Residue replacements in a minibinder against a Thermoprotei SWIM-type protein

The target is a SWIM-type domain-containing protein from Thermoprotei, possibly a single domain of it.

Target sequence: MTVNYKIVKESLQSSTNLSSLSDRVWESLHERRVLRLTCGETYFWIFSSRERDYLIIPKVYCSCMDFELNVIMRGSKKYCYHLITQYIAEVRGMFRELRINDELLRDVIIEVLYVGRSNTLRKLMMQ

Starting binder sequence: DSIDEDERVIKKLVTIVIALIEFTDDDSFIVRIDDDDDTFVVTSPGDTVKTTPVSPDDLLDLLFKLPRMQ

Predicted complex (target, then binder):
Amino acid sequence: MTVNYKIVKESLQSSTNLSSLSDRVWESLHERRVLRLTCGETYFWIFSSRERDYLIIPKVYCSCMDFELNVIMRGSKKYCYHLITQYIAEVRGMFRELRINDELLRDVIIEVLYVGRSNTLRKLMMQ
Amino acid sequence: DSIDEDERVIKKLVTIVIALIEFTDDDSFIVRIDDDDDTFVVTSPGDTVKTTPVSPDDLLDLLFKLPRMQ
């Protein structure tokens, strides 16, 4: 099964009609669930929900099951809800940025990929 | 079983690395998987990294070196 990342990118970029976005997307934007974790010039995007965290590579990847099953394996969807939310968040500046060191950033990514939820991130968000 | 979890995470990291390279259109990076032993090979100018997927840390190190999308 092959993902065509150019089609994902084009589909997201053509999704500029803000009135067609679901309430779920708008709620996530206003709640600032989209995060950019930055260490120097390196950064990664995280969609942080109440119970789970997802690693996002803008326009091309999300670590959620919907992306894996329906975008990558089945090809029945062009992108997941998290990708469109991150795209709008980035374009409109509706995200939080957390500047952290390299070790913490690596810990967050590993926890997201292994567990689907980062306790390190939760501690960082609590201060 | 931690070995099965490592394989799952390695596959995710491989997918991420491939997606980043294809998205950036940076022809200086060449990515292939050697069918003989499932070795993940990334070639860049002046450097060749071969990873048999035994550790997510090796792939994470590579991921931190890849260019970021705008």
């Amino acid at each position: 099964m092959t993902v065509n990342y150019k089609i994902v990118k084009e589909s997201l970029q053509s999704s500029t009609n803000l009135s067609s976005l679901s309430d779920r997307v708008w709620e996530s934007l206003h709640e600032r669930r989209v995060l950019r974790l930055t260490c120097g010039e390196t950064y990664f995007w995280i969609f942080s929900s109440r119970e789970r965290d997802y690693l996002i590579i803008p326009k091309v990847y999300c670590s959620c099951m919907d992306f894996e099953l329906n975008v990558i394996m089945r090809g029945s969807k062009k992108y997941c809800y998290h990708l469109i939310t991150q795209y709008i968040a980035e374009v409109r500046g509706m995200f939080r940025e957390l500047r952290i060191n390299d070790e913490l950033l690596r810990d967050v990514i590993i926890e997201v990929l292994y567990v689907g939820r980062s306790n390190t991130l939760r501690k960082l968000m609590m201060q | 079983d931690s070995i099965d979890e490592d394989e799952r995470v390695i596959k995710k990291l491989v997918t991420i690395v491939i997606a980043l390279i294809e998205f950036t259109d940076d022809d200086s990076f060449i990515v292939r998987i050697d069918d003989d032993d499932d070795t993940f090979v990334v070639t860049s100018p002046g450097d060749t990294v071969k990873t048999t997927p035994v550790s997510p840390d090796d792939l994470l190190d590579l991921l931190f070196k890849l260019p970021r999308m705008q």

All structures and effects on binding described here come from computation, not experiment.

Trial 1. The binder replacements are isoleucine 16 to methionine and aspartate 58 to arginine. Ile16, in the first helix, rests on target Ile57 and Tyr61; Asp58 has no stable contact. With both in place, the binder is predicted to outbind the starting design and becomes the current lead. Met16 keeps the old partners and adds target Leu55 and Leu113, while binder Asp25 gains a salt bridge to target Lys6. Arg58 stays unengaged, so the likelier cause is flexible methionine filling a hydrophobic pocket more fully.

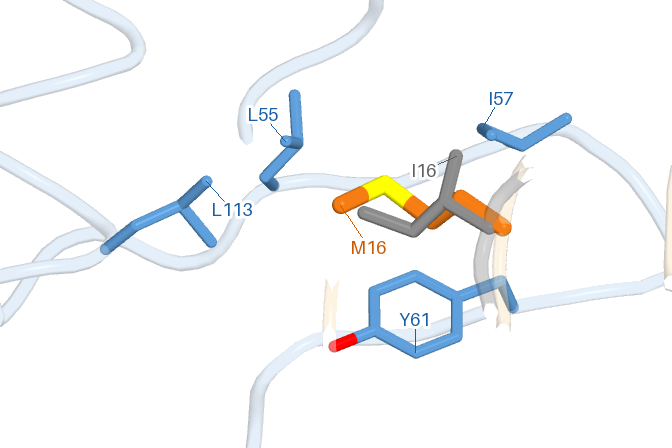
Isoleucine 16 to methionine, with the old side chain gray, the new one orange, and target Leu55, Ile57, Tyr61 and Leu113 blue. The close-ups each come from a single predicted structure, whose polar contacts are dashed; the text goes by what most predictions agree on, which may be fewer bonds.

Trial 2. Glutamate 5 goes to alanine and methionine 69 to leucine. Glu5 lies against target Tyr114, and Met69 makes a backbone hydrogen bond to target Tyr43. Entry note: the variant is predicted to bind about as tightly as the current lead, which stays. Both contacts survive, suggesting that neither needs the original side chain.

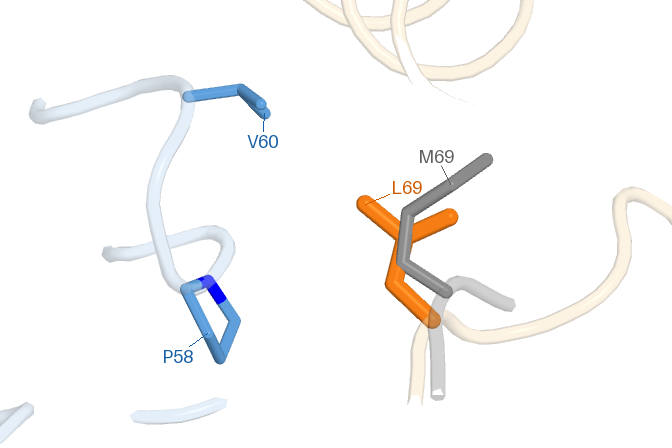
Methionine 69 to leucine, with target Pro58 and Val60.

Trial 3. Leucine 20 goes to histidine and glutamate 22 to methionine. In the first helix, Leu20 touches target Ile57 and Glu22 touches target Tyr5. Given these replacements, the variant is expected to fall short of the current lead. His20 finds no lasting partner, Met22 moves to target Lys6, and binder Asp25 loses its salt bridge. A polar ring probably suits target Ile57 poorly, though either replacement could contribute.

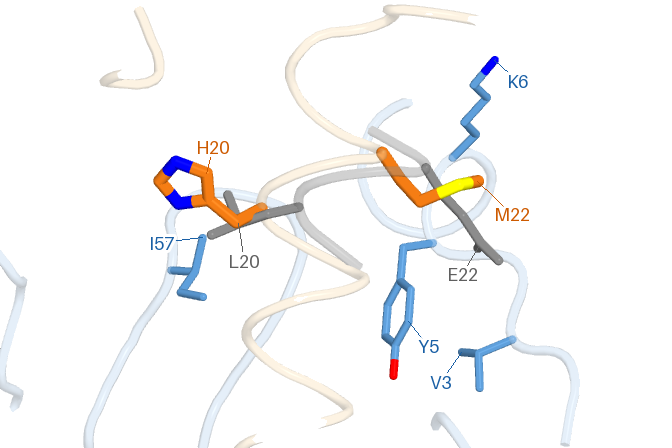
Leucine 20 to histidine and glutamate 22 to methionine, with target Val3, Tyr5, Lys6 and Ile57.

Trial 4. Methionine 16 goes to tryptophan and phenylalanine 23 to serine. Met16 sits among target Leu55, Ile57, Tyr61 and Leu113; Phe23 covers target Lys9, Lys59 and Val60. The modelled complex holds together less tightly than that of the current lead. Trp16 trades target Tyr61 and Leu113 for Phe44 and Ile109, and Ser23 retains only target Val60. The rigid indole may fit the pocket badly, while serine gives up nonpolar surface.

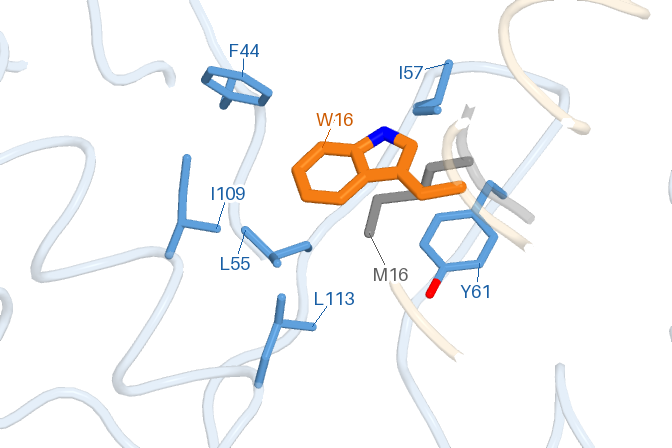
Methionine 16 to tryptophan, with target Phe44, Leu55, Ile57, Tyr61, Ile109 and Leu113.

Trial 5. Phenylalanine 23 goes to asparagine and phenylalanine 64 to serine. Phe23 covers the patch around target Val60, and Phe64, in the second helix, nestles among target Thr42, Phe44, Leu105, Arg106 and Ile109. Judged against the current lead, the predicted hold is far looser. Asn23 reaches only target Val60, and Ser64 keeps just a backbone hydrogen bond to target Thr42. Emptying the largely hydrophobic pocket around Phe64 is plausibly the greater cost.

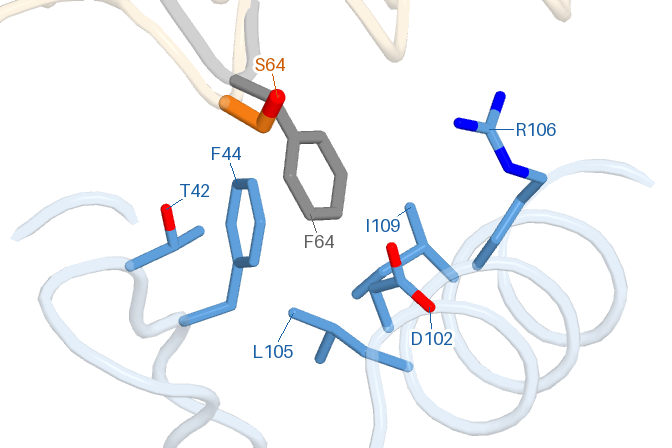
Phenylalanine 64 to serine, with target Thr42, Phe44, Asp102, Leu105, Arg106 and Ile109.

Trial 6. Lysine 11 goes to arginine and phenylalanine 23 to leucine. Lys11 has no regular partner, while Phe23 meets target Lys9, Lys59 and Val60. With these in place, the binder is predicted to match the current lead, which is retained. Arg11 remains free and Leu23 touches only target Lys9, so an aromatic ring seems optional here.

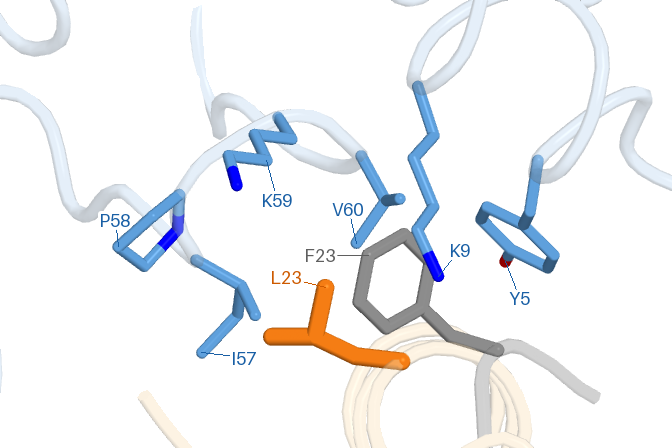
Phenylalanine 23 to leucine, with target Tyr5, Lys9, Ile57, Pro58, Lys59 and Val60.

Trial 7. Aspartate 6 goes to asparagine and leucine 60 to phenylalanine. Asp6 hydrogen-bonds to target Tyr114 and leans on it; Leu60, in the second helix, meets target Arg106, Ile109 and Ile110. Entry note: predicted binding is weaker than for the current lead. Asn6 keeps the hydrogen bond but not the packing, and Phe60 exchanges target Arg106 for Leu113. A less snug ring or a hydrogen bond without its charge could explain the drop.

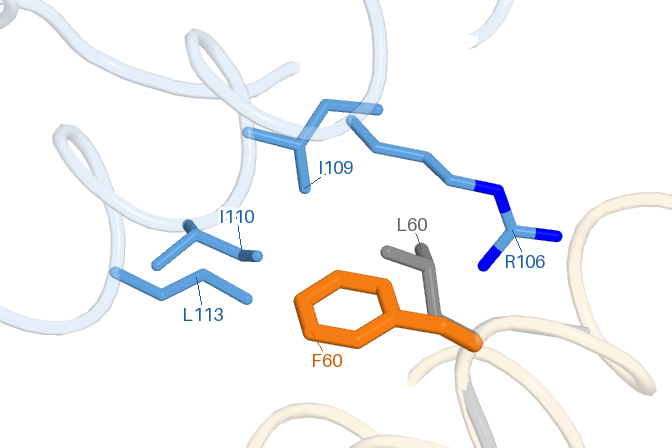
Leucine 60 to phenylalanine, with target Arg106, Ile109, Ile110 and Leu113.

Trial 8. Phenylalanine 23 goes to methionine and methionine 69 to tyrosine. Phe23 lies on target Lys9, Lys59 and Val60, and the Met69 backbone bonds to target Tyr43. Given this pair, the variant is expected to equal the current lead, which stays. Met23 contacts target Tyr5, Lys9 and Val60, while Tyr69 disengages. Another sizeable nonpolar residue apparently serves at 23, and the backbone bond looks dispensable.

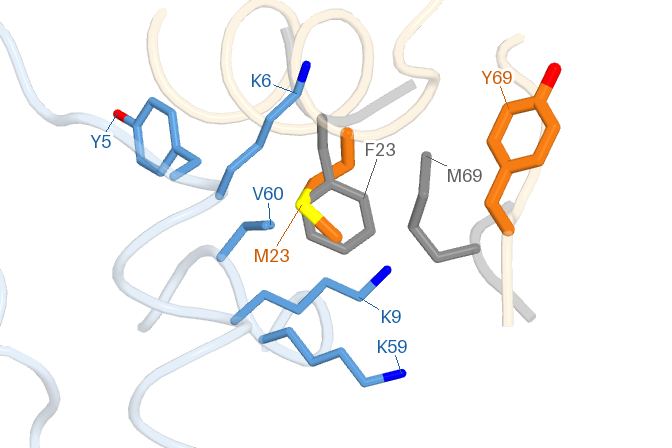
Phenylalanine 23 to methionine and methionine 69 to tyrosine, with target Tyr5, Lys6, Lys9, Lys59 and Val60.

Trial 9. Threonine 15 goes to valine and phenylalanine 64 to glutamine. Thr15 touches target Tyr61, and Phe64 fills the pocket between target Phe44 and Ile109. The complex is predicted to be far weaker than that of the current lead. No reliable arrangement emerges, so new contacts cannot be read. Valine preserves threonine's shape, and trial 5 also puts a polar residue at 64, so suspicion falls on losing Phe64.

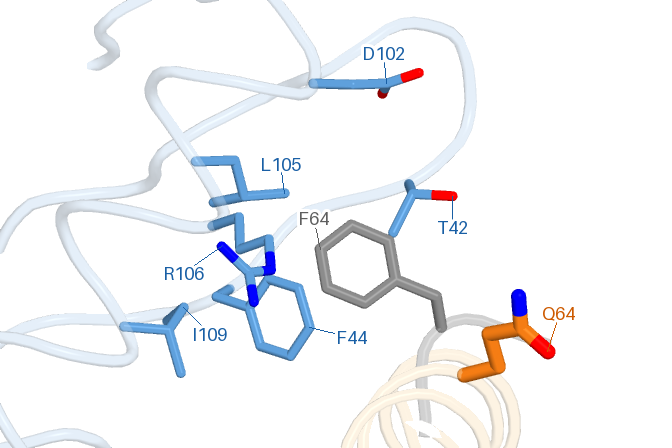
Phenylalanine 64 to glutamine, with target Thr42, Phe44, Asp102, Leu105, Arg106 and Ile109.

Trial 10. Aspartate 1 goes to methionine and arginine 68 to alanine. Asp1 is unengaged; Arg68 lies on target Tyr43 and Phe44 and hydrogen-bonds to the former's backbone. The computed hold is about as firm as that of the current lead, which remains. Ala68 loses these contacts, but Met1 reaches target Tyr114 and binder Met69 meets target Phe44. Either Arg68 contributes little or the gains offset its loss.

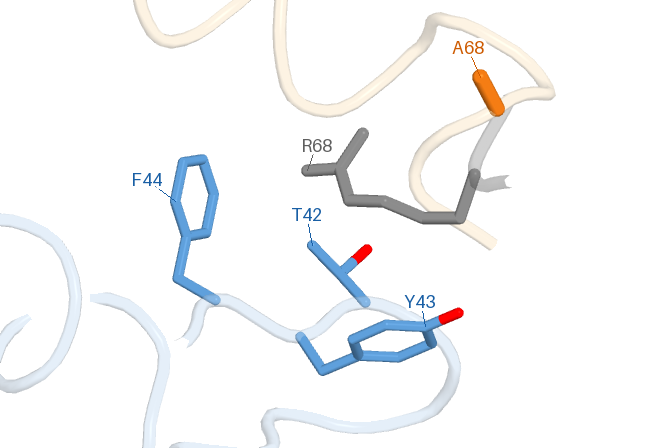
Arginine 68 to alanine, with target Thr42, Tyr43 and Phe44.

Trial 11. Lysine 12 goes to alanine and leucine 20 to methionine. Lys12 rests on target Leu113 and Leu20 on target Ile57. With both in place, the binder appears in the prediction to match the current lead, and neither is kept. Ala12 only grazes target Tyr61 and Leu113, while Met20 maintains the contact with target Ile57. Both may be neutral, or a small loss may cancel a small gain.

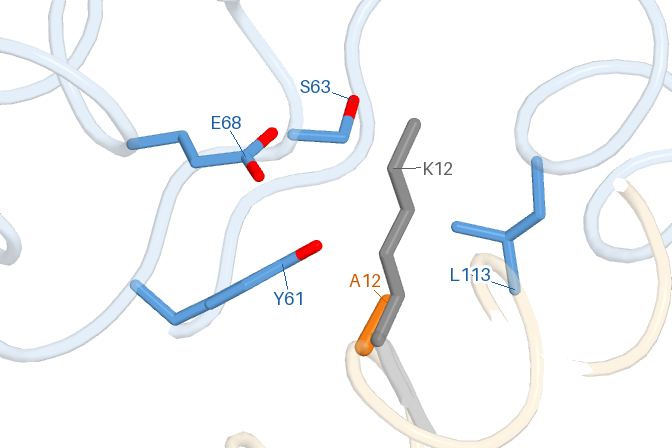
Lysine 12 to alanine, with target Tyr61, Ser63, Glu68 and Leu113.

Trial 12. Alanine 19 goes to leucine and glutamine 70 to leucine. Ala19, in the first helix, touches target Tyr5 and Val60; the terminal Gln70 just brushes target Lys59. Entry note: the variant is predicted to bind more tightly than the current lead and takes its place. Leu19 contacts target Tyr5 and Phe67, and Leu70 has no settled partner. Reaching this new aromatic surface probably outweighs the loss of the salt bridge from binder Asp25 and the hydrogen bond from binder Arg68.

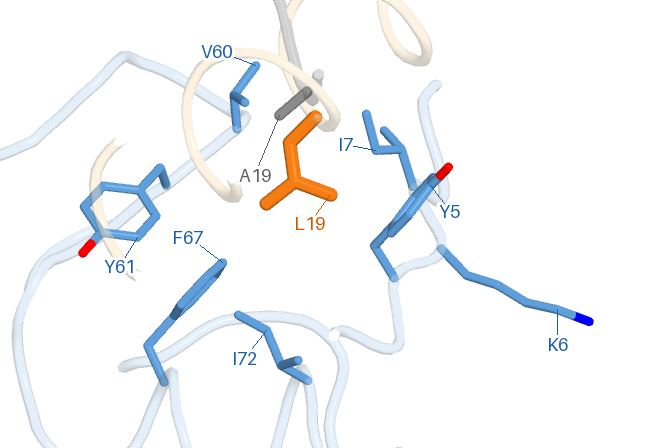
Alanine 19 to leucine, with target Tyr5, Lys6, Ile7, Val60, Tyr61, Phe67 and Ile72.

Trial 13. Aspartate 6 goes to glutamine and methionine 16 to arginine. Asp6 bonds to target Tyr114, and Met16 occupies the pocket formed by target Leu55, Ile57, Tyr61 and Leu113. Given these replacements, the variant is expected to fall far short of the current lead. Its placement on the target is uncertain. The cost of burying a charge among nonpolar residues is a likely reason, although Gln6 may add to it.

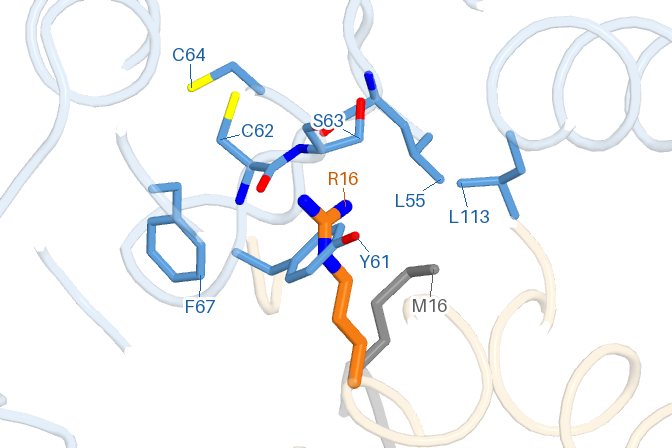
Methionine 16 to arginine, overlaid on the earlier design's pose, with target Leu55, Tyr61, Cys62, Ser63, Cys64, Phe67 and Leu113.

Trial 14. Leucine 20 goes to methionine and aspartate 25 to glycine. Leu20 now touches target Ile57 and Val60, while Asp25, in a loop, no longer has a stable partner. The modelled complex is tighter than that of the current lead, and this variant becomes the lead. Met20 touches only target Ile57 and Gly25 makes no lasting contact, so the contacts do not explain the gain. Met20 brings no net benefit in trial 11, so glycine or the presence of binder Leu19 may matter.

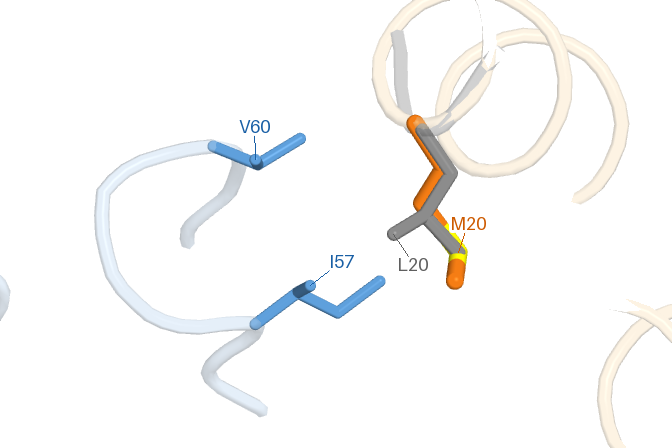
Leucine 20 to methionine, with target Ile57 and Val60.

Trial 15. Isoleucine 30 goes to glutamate and leucine 63 to alanine. Ile30, in a strand, does not engage the target; Leu63, in the second helix, lies on target Phe44. Judged against the current lead, the predicted hold is looser. Ala63 still touches target Phe44, but despite new hydrogen bonds elsewhere, binder Lys12 and Met16 leave target Leu113 and binder Phe64 leaves target Ile109. Leucine's bulk may help seat the helices, and Glu30 could also disturb the fold.

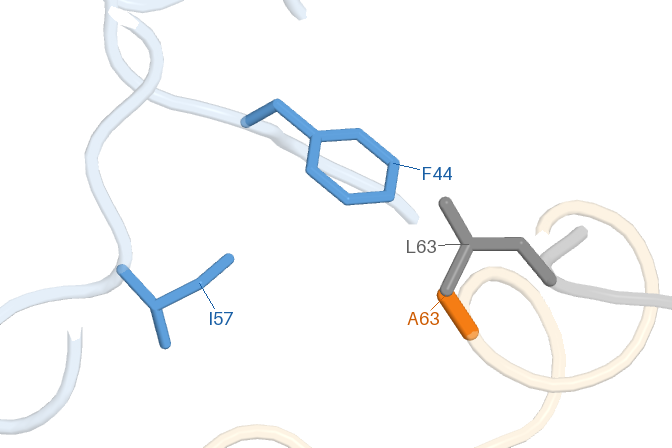
Leucine 63 to alanine, with target Phe44 and Ile57.

Trial 16. Methionine 16 goes to tryptophan and leucine 60 to alanine. Met16 fills the pocket beside target Tyr61, and Leu60 meets target Arg106, Ile109 and Ile110. With both in place, the binder is predicted to underperform the current lead by a wide margin. No dependable binding geometry is found. Crowding one hydrophobic site while hollowing out another probably unsettles both helices.

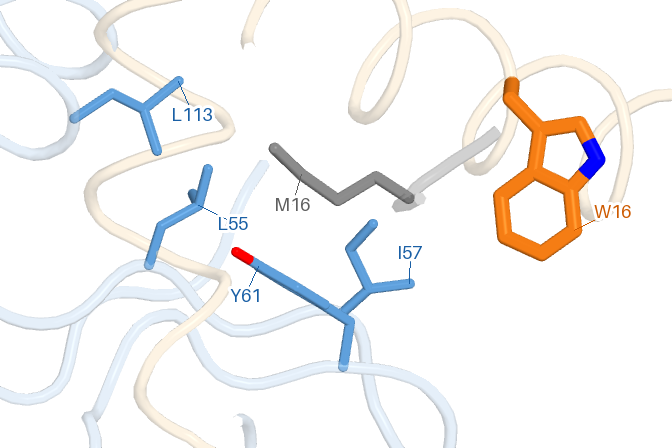
Methionine 16 to tryptophan, overlaid on the earlier design's pose, with target Leu55, Ile57, Tyr61 and Leu113.

Trial 17. Leucine 13 goes to glutamine and threonine 48 to glycine. Leu13, in the first helix, touches target Leu113; Thr48, in a strand, has no regular target contact. Entry note: predicted binding is far weaker than for the current lead. The model cannot place this variant with confidence. Glutamine may spoil a nonpolar contact, and glycine may loosen the binder's sheet.

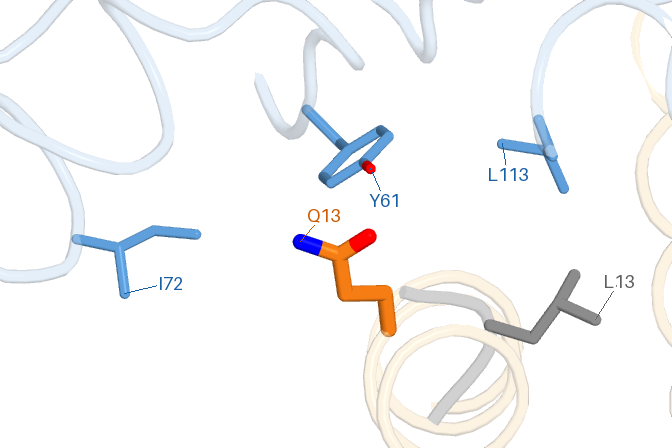
Leucine 13 to glutamine, overlaid on the earlier design's pose, with target Tyr61, Ile72 and Leu113.

Trial 18. Aspartate 4 goes to glutamate and leucine 63 to alanine. Asp4 is unengaged, and Leu63 rests on target Phe44. Given this pair, the variant is expected to fall short of the current lead. Glu4 stays free and Ala63 keeps its contact, but the binder shifts and its Met16 again loses target Leu113. This echo of trial 15, with a milder accompanying replacement, points to the missing bulk at 63.

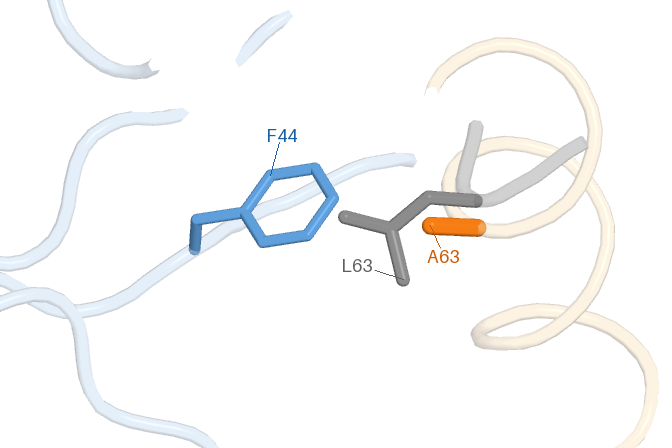
Leucine 63 to alanine, with the old binder overlaid on the new pose and target Phe44 shown.

The best design is the lead from trial 14, carrying Met16, Leu19, Met20, Gly25, Arg58 and Leu70. It is predicted to bind far better than the start, through a confidently modelled interface.

Final binder sequence: DSIDEDERVIKKLVTMVILMIEFTGDDSFIVRIDDDDDTFVVTSPGDTVKTTPVSPDRLLDLLFKLPRML

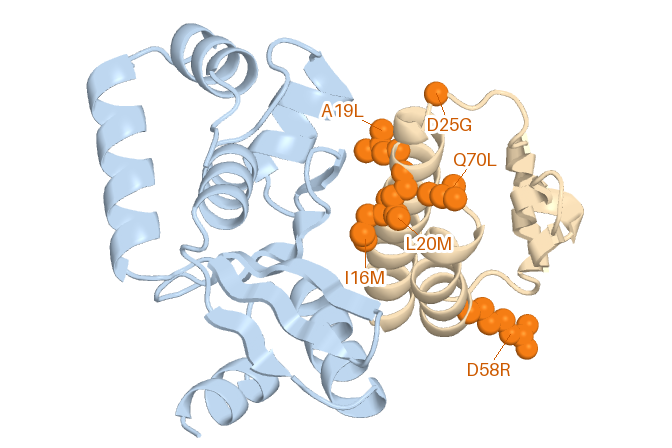
The final complex, with the target pale blue, the binder pale orange, and side chains that differ from the start as orange spheres.

The predictions favor two binder helices presenting well-fitted hydrophobic side chains, though paired replacements leave individual credit uncertain. In the first helix, they favor methionine at 16 among target Leu55, Ile57, Tyr61 and Leu113, leucine at 13 against target Leu113, and leucine at 19 reaching target Phe67. Methionine or leucine suits position 20 beside target Ile57, and position 23 accepts phenylalanine, leucine or methionine. In the second helix, they favor phenylalanine at 64 between target Phe44 and Ile109, leucine at 60 against target Ile109 and Ile110, and leucine at 63 on target Phe44.

The final model also retains a hydrogen bond from binder Asp6 to target Tyr114 and a salt bridge from binder Asp61 to target Arg106, the latter never tested by replacement. Binder positions 5, 12, 68 and 69 appear tolerant. The predictions argue against polar or charged residues at 13, 16, 20, 23 and 64, tryptophan at 16, phenylalanine at 60, and alanine at 60 or 63.